Interviewer: The target is the molecular chaperone Tir from Trinickia: MANPHYERVLTELSRVLGFTDTHALATGGRIKAGDHIITFIHDEEIDQHHVSVYVDLGKPSSNEKRAFELLLKINFELDASGRGTLSLHPETGHAFYSFKYPLNDVASGQSLLDNLARAVADVAVEGAAAAA

The starting antibody Fv, numbered sequentially along each chain, is: VH: QVQLQQSAAELARPGASVKMSCKASGYDFTTGGMHWVKQRPGQGLEWIGYIKPANGNTEYNQNFKDKTTLTADKSSSTAYMQLNSLTSEDSAVYYCARPGLVQGDNYWGQGTLVTVSA VL: DIVLTQSPASLAVSLGQRATISCRASESVTDENITFLNWFQQTPGQPPKLLIYGGSNLASGVPARFSGSGSGTDFSLNIHPMEEDDTAMYFCQQDLDNRWTFGGGTKLEIK

Structure prediction before any mutation:
């Protein structure tokens, strides 16, 4: 069953961002925020209660062993604090930070934006950006 | 509130070097990149390059690769641009800029005027 | 690097009329759902100010008389109705892969 809050929250986010087409994000799922590409994924077959938010951190540094080691160490801290996850995109090799945002009655476009802004500003995510 | 405060105007002779600064406040300096842009009097905007303060990685416009050096100091939240081997063609206003994180905001410093005269 | 060709270089428009400025990219500035084409306004002695981002989205605090449109490689900035304060230089800019290029600029004046 589709989560009734998905389209609402993404439409609200589009309005907060100032999009002229307020439905674009709910159908397109991607924005550029600063120098980061952000992807929103909602698959009701897999997780009907959340939208997954993926922050593209860019290509890892040319010293891949050191970069991957740093990403894994930061990921340990993120797991310990109950925050998001670091990963590598299987095709592009870009590092990503991802988190889940709950789709419920108190969810809103502004709240999702606040969580995204916090994620982008997060010191742990900034350490991962340094590896990338 | 995000602010980019640039250093004062520079008067230099041909062949010299200048180093200008861009001090960031109101956000975490290590988020995203700091871009630099040149504008000669009465002319258009020319992208110089950017630096990622988090790791010091840089990207340059090919035309500026041998002219400029971009650096950043995380402890002072300050980005720097050095121009080398100055000529009259380097007389311009130089801006630092960063994209905003929300609502398509975009932040620019006030510009640093460089004047190169014999 | 992606070349942006802006036209006209200079434009004079009567108060209340429509101003249209064009920008053509040498290759597509759209990747999936994101258009990486922006418009800036610059008055003398001031840094550039963002007007339009992502092809058509209005930046914070920008009046609705500014609008952006276009697809693929061809883009337009429209100002309607033209007001006194709109006398400025206008630049298109692309930020694909965080590498920037700018159009050559358009000087817009009141006729």
């Amino acid at each position: 069953m589709a989560n009734p809050h998905y389209e609402r929250v993404l439409t609200e986010l589009s309005r907060v961002l100032g999009f002229t087409d307020t439905h674009a994000l709910a159908t397109g799922g991607r924005i550029k925020a600063g120098d980061h590409i952000i992807t929103f994924i909602h698959d009701e077959e897999i997780d009907q209660h959340h939208v997954s938010v993926y922050v593209d951190l860019g290509k890892p540094s040319s010293n891949e062993k050191r970069a991957f080691e740093l990403l894994l160490k930061i990921n340990f801290e993120l797991d310990a604090s109950g925050r998001g996850t670091l990963s590598l995109h299987p095709e592009t090799g870009h590092a990503f930070y991802s988190f889940k945002y709950p789709l419920n009655d108190v969810a809103s476009g502004q709240s999702l934006l606040d969580n995204l802004a916090r994620a982008v500003a997060d010191v742990a995510v900034e350490g991962a950006a340094a590896a990338a | 509130q995000v602010q980019l405060q640039q250093s004062a105007a520079e008067l230099a002779r041909p062949g010299a070097s200048v180093k200008m600064s861009c001090k960031a406040s109101g956000y975490d300096f290590t988020t995203g990149g700091m871009h630099w842009v040149k504008q000669r009097p009465g002319q258009g905007l020319e992208w110089i390059g950017y630096i990622k303060p988090a790791n010091g990685n840089t990207e340059y416009n090919q035309n500026f690769k041998d002219k400029t050096t971009l650096t950043a100091d995380k402890s002072s939240s300050t980005a720097y641009m050095q121009l080398n081997s100055l000529t009259s063609e380097d007389s311009a206003v130089y801006y630092c800029a960063r994209p905003g994180l929300v609502q398509g905001d975009n932040y620019w410093g006030q510009g640093t005027l460089v004047t190169v005269s014999a | 690097d992606i070349v942006l060709t802006q036209s006209p270089a200079s434009l004079a428009v009567s108060l209340g009329q429509r101003a249209t400025i064009s920008c053509r990219a040498s290759e597509s500035v759209t990747d999936e759902n994101i258009t990486f084409l922006n418009w800036f306004q610059q008055t003398p002695g001031q840094p550039p100010k963002l007007l339009i981002y992502g092809g058509s989205n209005l930046a914070s605090g920008v009046p609705a008389r500014f609008s952006g449109s276009g697809s693929g490689t061809d883009f337009s900035l429209n100002i309607h109705p033209m007001e006194e304060d709109d006398t400025a230089m206008y630049f298109c800019q692309q930020d694909l892969d965080n590498r920037w290029t700018f159009g050559g600029g358009t000087k817009l004046e009141i006729k």

Designer: Every structure, gain, loss and tie here is a computational estimate, not a measurement.

Interviewer: The first step combines heavy-chain H35R with light-chain I34W and N98D. His35 grazes target Asp35, Ile34 lies against target Arg30, Ile31 and Ile37, and Asn98 hydrogen-bonds to target Lys32 and Asp35. With these mutations, would the binder hold on more firmly?

Designer: No, far less firmly, by prediction, so the start remains our reference. No reliable pose emerges, and no single mutation can be blamed.

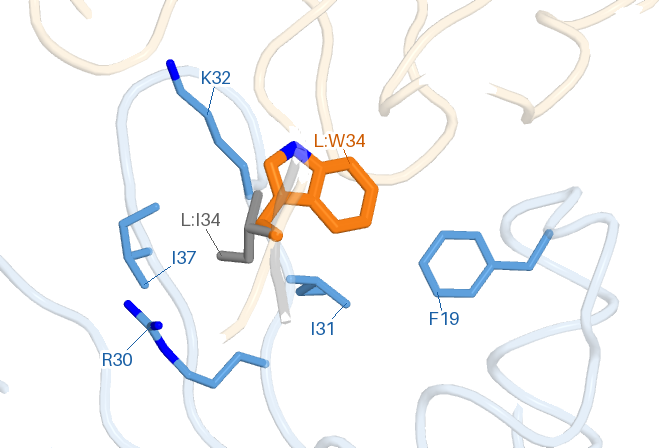
Light-chain I34W on the earlier pose near target Arg30, Ile31 and Ile37, with the old side chain gray, the new orange and the target blue. Only one of the repeated predictions is pictured each time, with dashes for its possible hydrogen bonds; the text goes by what most predictions agree on, which may be fewer bonds.

Interviewer: Light-chain Asn57 touches target Phe19 and hydrogen-bonds to Thr20's backbone. Would N57W hurt binding?

Designer: Yes, it's predicted to hurt. Tryptophan touches both residues but loses the hydrogen bond, which probably matters more than bulk here.

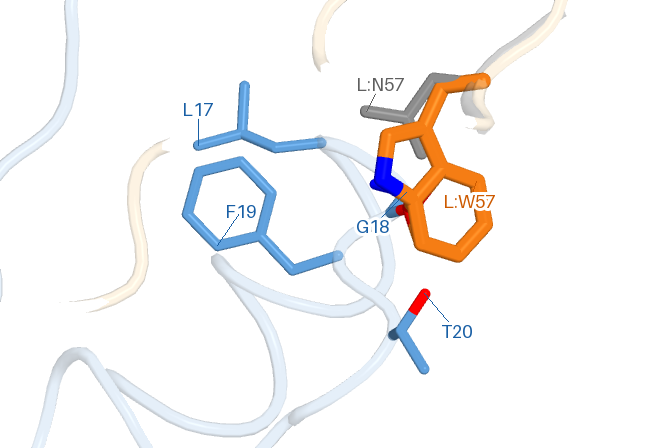
Light-chain N57W by target Phe19 and Thr20, with the old binder laid onto the new pose.

Interviewer: Light-chain Asp95 forms a salt bridge with target Lys32. Would D95G improve on the reference?

Designer: No, it's a large predicted setback, with no dependable pose. Glycine cannot pair with the lysine's charge, suggesting the bridge is an anchor.

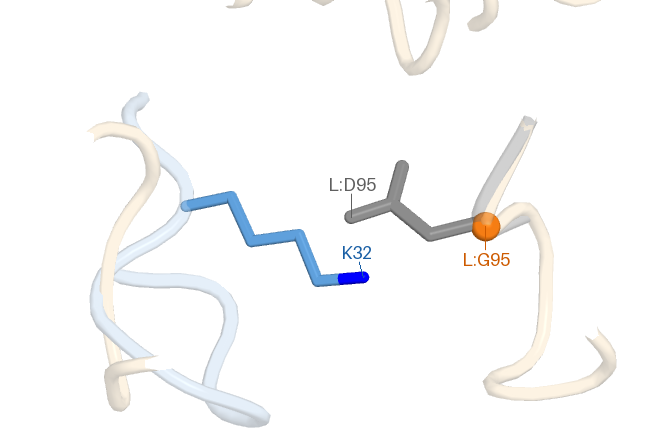
Light-chain D95G on the earlier pose, beside target Lys32.

Interviewer: Light-chain I34Q, N57Y and N98A change the residues meeting target Ile37, Phe19 and Lys32, respectively. Is binding less or more avid?

Designer: Far less avid, as modelled. Lost nonpolar contact and hydrogen bonds could both contribute, but there is no trustworthy pose to check.

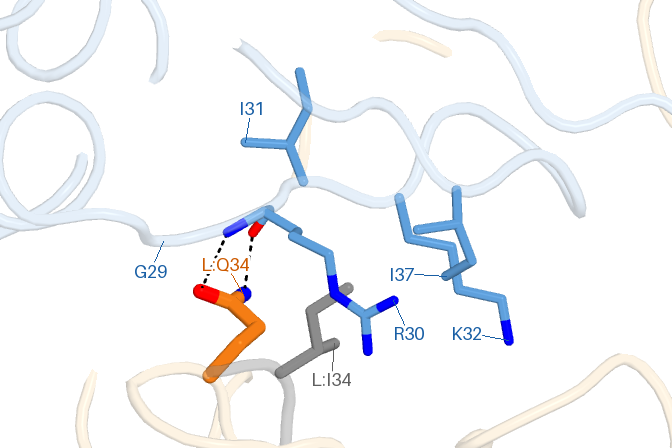
Light-chain I34Q near target Arg30, Ile31 and Ile37.

Interviewer: Heavy-chain Leu101 touches target Val120, while heavy-chain Gly104 has no steady contact. Would L101F with G104S tighten the hold?

Designer: Yes, the predicted hold is firmer, and this becomes the reference. Phe101 contacts target Ala33, Leu113, Leu116, Ala117 and Val120, and its backbone hydrogen-bonds to Gly34's. Ser104 only brushes target Leu17. The ring plausibly fills this hydrophobic patch better, though the mutations aren't tested separately.

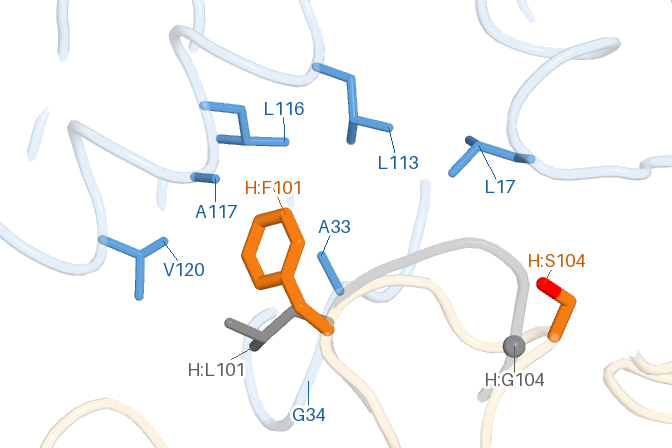
Heavy-chain L101F and G104S with target Leu17, Leu113, Leu116 and Val120.

Interviewer: Heavy-chain Gln103 rests against target Lys32, and light-chain Glu32 salt-bridges target Arg30. Would Q103I with E32G hurt?

Designer: No, likely no real effect, so the reference stays. Isoleucine keeps the Lys32 contact, while glycine gives up the bridge. Either that bridge is dispensable or gains elsewhere offset it.

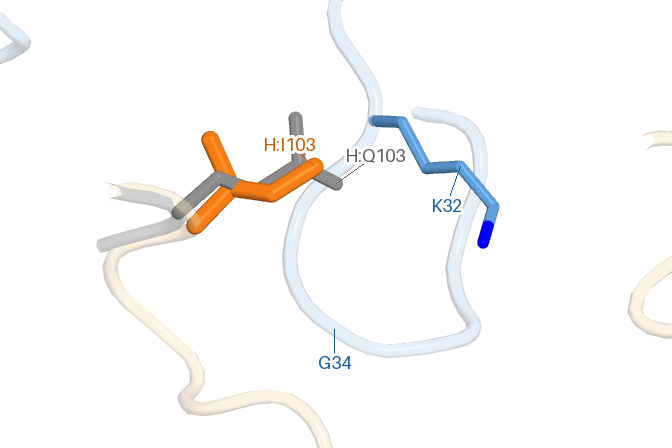
Heavy-chain Q103I near target Lys32 and Gly34.

Interviewer: Heavy-chain Asn55 and Asn57 hydrogen-bond to the target backbone at Ala129 and Ala132. Would heavy-chain N55K and N57K, plus Q103I beside target Lys32, be an improvement?

Designer: No, a large computed setback, without a convincing pose. Q103I seems tolerated in the previous step, so suspicion falls on the lysines, which may not reproduce the asparagines' bonds.

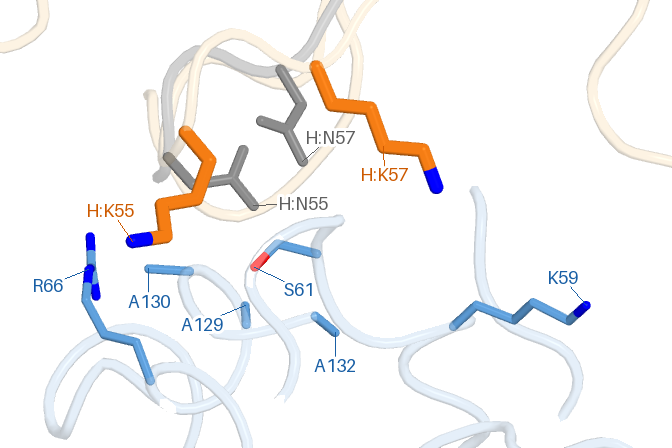
Heavy-chain N55K and N57K with target Lys59, Arg66, Ala129 and Ala132.

Interviewer: Does light-chain I34D alone, replacing the isoleucine against target Arg30, Ile31 and Ile37, bind less or more avidly?

Designer: Far less avidly, the prediction says, and no pose is credible. Burying a charge against two isoleucines is probably costly, even with an arginine nearby.

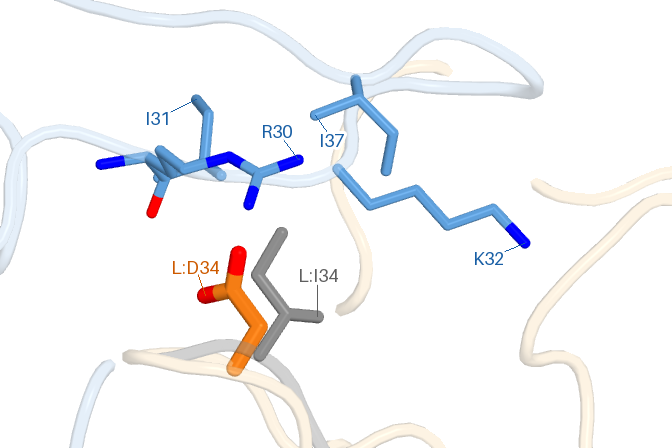
Light-chain I34D on the earlier pose, near target Arg30, Ile31 and Ile37.

Interviewer: Light-chain I34V trims that same isoleucine, and heavy-chain F101L removes the ring from the target's Leu116 patch. Would the pair hold more firmly?

Designer: No, less firmly in the model. Valine loses target Ile31 and Ile37, while leucine loses target Leu113, Leu116 and the Gly34 bond. Either site may be underfilled.

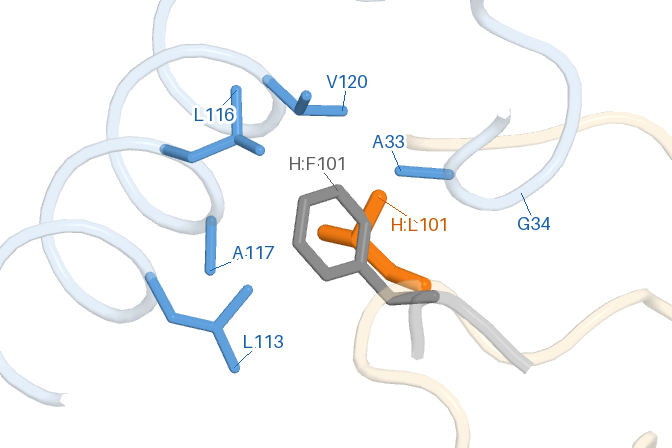
Heavy-chain F101L among target Ala33, Leu113, Leu116 and Val120.

Interviewer: Light-chain Thr35 makes no lasting target contact. Would T35I hurt?

Designer: No, it's actually predicted to help, and it joins the reference. Ile35 makes no steady contact either. Heavy-chain Thr31 gains contact with target Ala124, but that doesn't clearly explain the benefit.

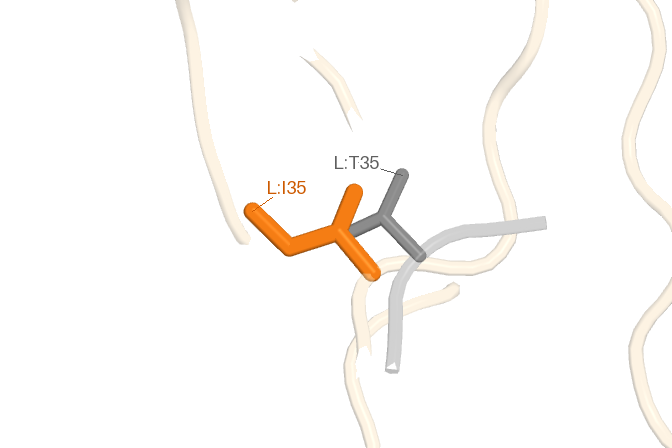
Light-chain T35I, with no target residue close enough to draw.

Interviewer: Heavy-chain Asp28 skims target Val125, heavy-chain Tyr50 has no stable contact, and light-chain Asn98 bonds to target Lys32 and Asp35. Would D28Y, Y50F and N98H improve things?

Designer: No, a predicted setback. Tyr28 has no steady partner, and Phe50 and His98 both touch target Asp35. Asn98's hydrogen bonds vanish, as does heavy-chain Gly33's bond to Asp35, which may explain the decline.

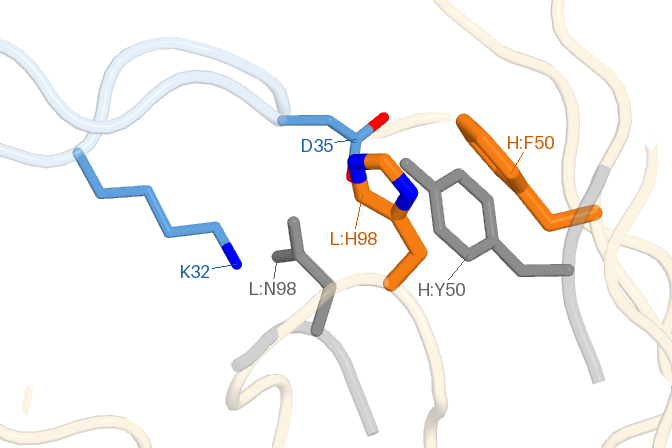
Light-chain N98H and heavy-chain Y50F beside target Lys32 and Asp35.

Interviewer: Light-chain Asp31 salt-bridges target Arg30, while light-chain Asn33 bonds to that arginine's backbone and touches target Gly28. Is binding less or more avid with D31N and N33I?

Designer: Less avid, as computed. Only Ile33's contact with Gly28 remains from this pair, so releasing Arg30 is the likely cost.

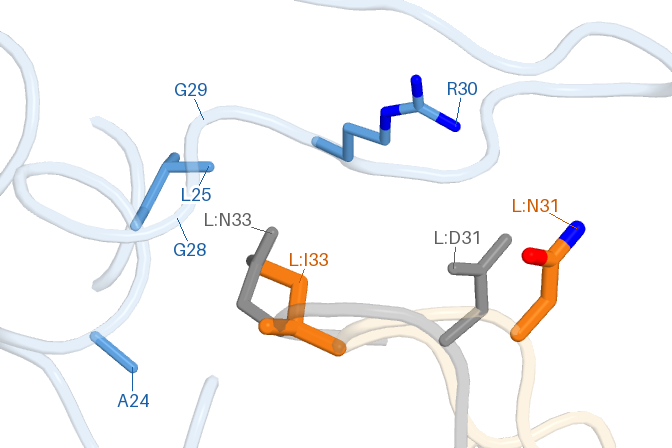
Light-chain N33I and D31N near target Gly28 and Arg30.

Interviewer: Heavy-chain Thr30 grazes target Ala124, and heavy-chain Asn55 now only skims target Ala131 and Ala132. Would T30V and N55D, with light-chain N57F at target Phe19 and Thr20, give a firmer hold?

Designer: No, a weaker one is expected. Val30 meets target Val125, Asp55 has no steady contact, and Phe57 keeps Phe19 but loses the Thr20 bond. That echoes N57W, though the other mutations may contribute.

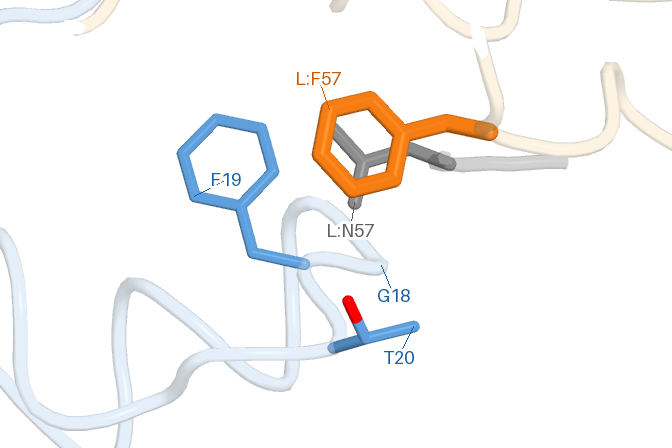
Light-chain N57F beside target Gly18, Phe19 and Thr20.

Interviewer: Would light-chain N98Y alone hurt, given the asparagine's bonds to target Lys32 and Asp35?

Designer: Yes, it's predicted to hurt. Tyrosine still touches Asp35 but makes neither bond, and heavy-chain Gly33's bond goes too. As with histidine, a ring seems to disrupt this polar network.

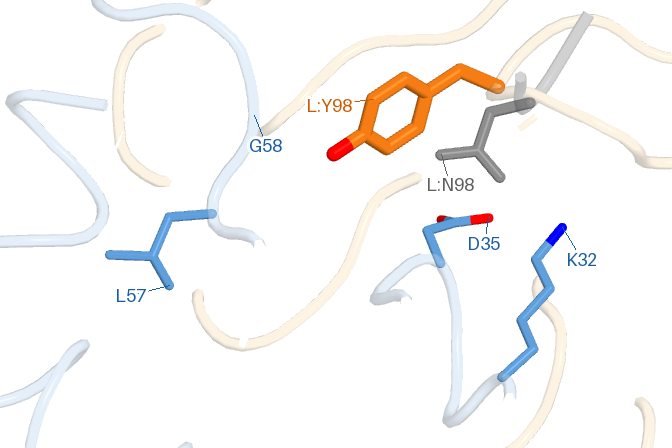
Light-chain N98Y near target Lys32, Asp35 and Leu57.

Interviewer: Heavy-chain Ala54 and Pro99 lightly touch target Ala129 and Asp35, respectively. Would A54P with P99L improve on the reference?

Designer: No, a modelled setback. Pro54 gains target Ala124 and Ala128, and Leu99 gains target Gly34. However, heavy-chain Thr31 loses target Ala124 and light-chain Asn33 loses target Gly28, perhaps because changing prolines reshapes the loops.

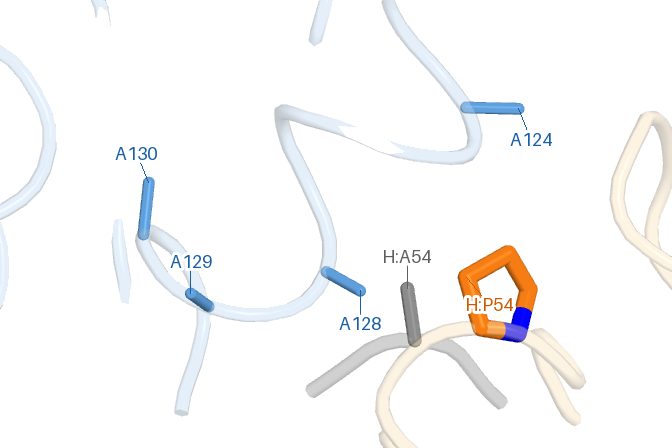
Heavy-chain A54P near target Ala124, Ala128 and Ala129.

Interviewer: Heavy-chain Asn106 has no steady contact, light-chain Glu32 now just brushes target Arg30, and light-chain Ser56 bonds through its backbone to target Thr20. Is binding less or more avid with N106D, E32G and S56N?

Designer: More avid, by prediction, making this the reference. Contacts at those positions stay the same. Heavy-chain Asn57 regains its bond to target Ala132, and light-chain Asp31 adds a backbone bond to target Arg30. The benefit may be indirect, and no one mutation can be credited.

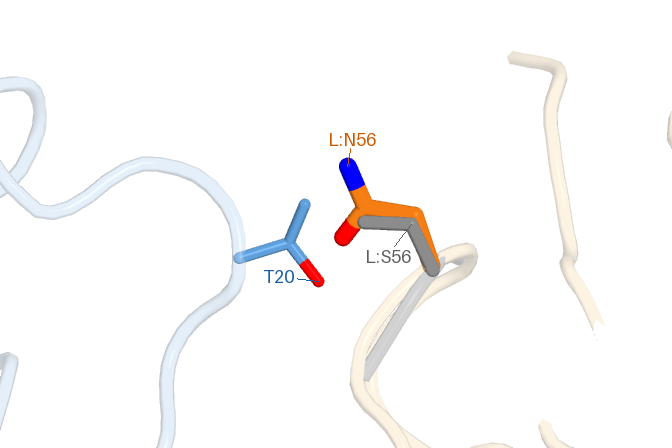
Light-chain S56N beside target Thr20.

Interviewer: Which design is best overall?

Designer: That one, predicted to be far better than the start. It carries heavy-chain L101F, G104S and N106D, and light-chain E32G, T35I and S56N: VH: QVQLQQSAAELARPGASVKMSCKASGYDFTTGGMHWVKQRPGQGLEWIGYIKPANGNTEYNQNFKDKTTLTADKSSSTAYMQLNSLTSEDSAVYYCARPGFVQSDDYWGQGTLVTVSA VL: DIVLTQSPASLAVSLGQRATISCRASESVTDGNIIFLNWFQQTPGQPPKLLIYGGNNLASGVPARFSGSGSGTDFSLNIHPMEEDDTAMYFCQQDLDNRWTFGGGTKLEIK

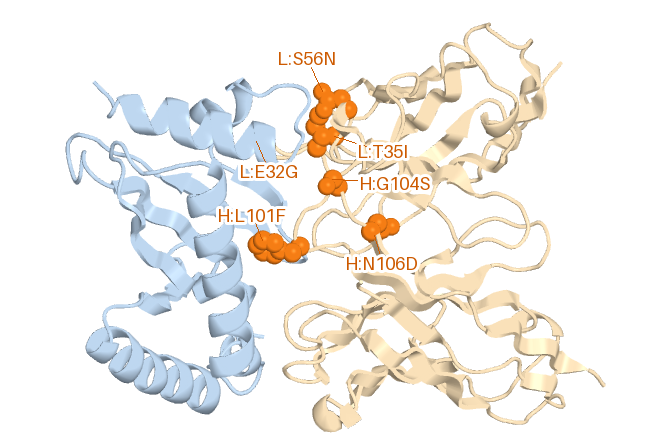
The final complex, with the target pale blue, the binder pale orange and the changed side chains as orange spheres.

Interviewer: What does this target want from a binder?

Designer: The predictions favor two well-filled hydrophobic sites: phenylalanine at heavy-chain 101 against target Leu116 and Val120, and isoleucine at light-chain 34 against target Ile31 and Ile37. They favor aspartates at light-chain 95 and 31, pairing with target Lys32 and Arg30. They also favor asparagines that bond to the target's backbone, at light-chain 57 and 98 and, less certainly, light-chain 33 and heavy-chain 55 and 57.

They argue against a negative charge at light-chain 34, rings at light-chain 57 or 98, losing the bridge to target Lys32, and probably lysines at heavy-chain 55 and 57.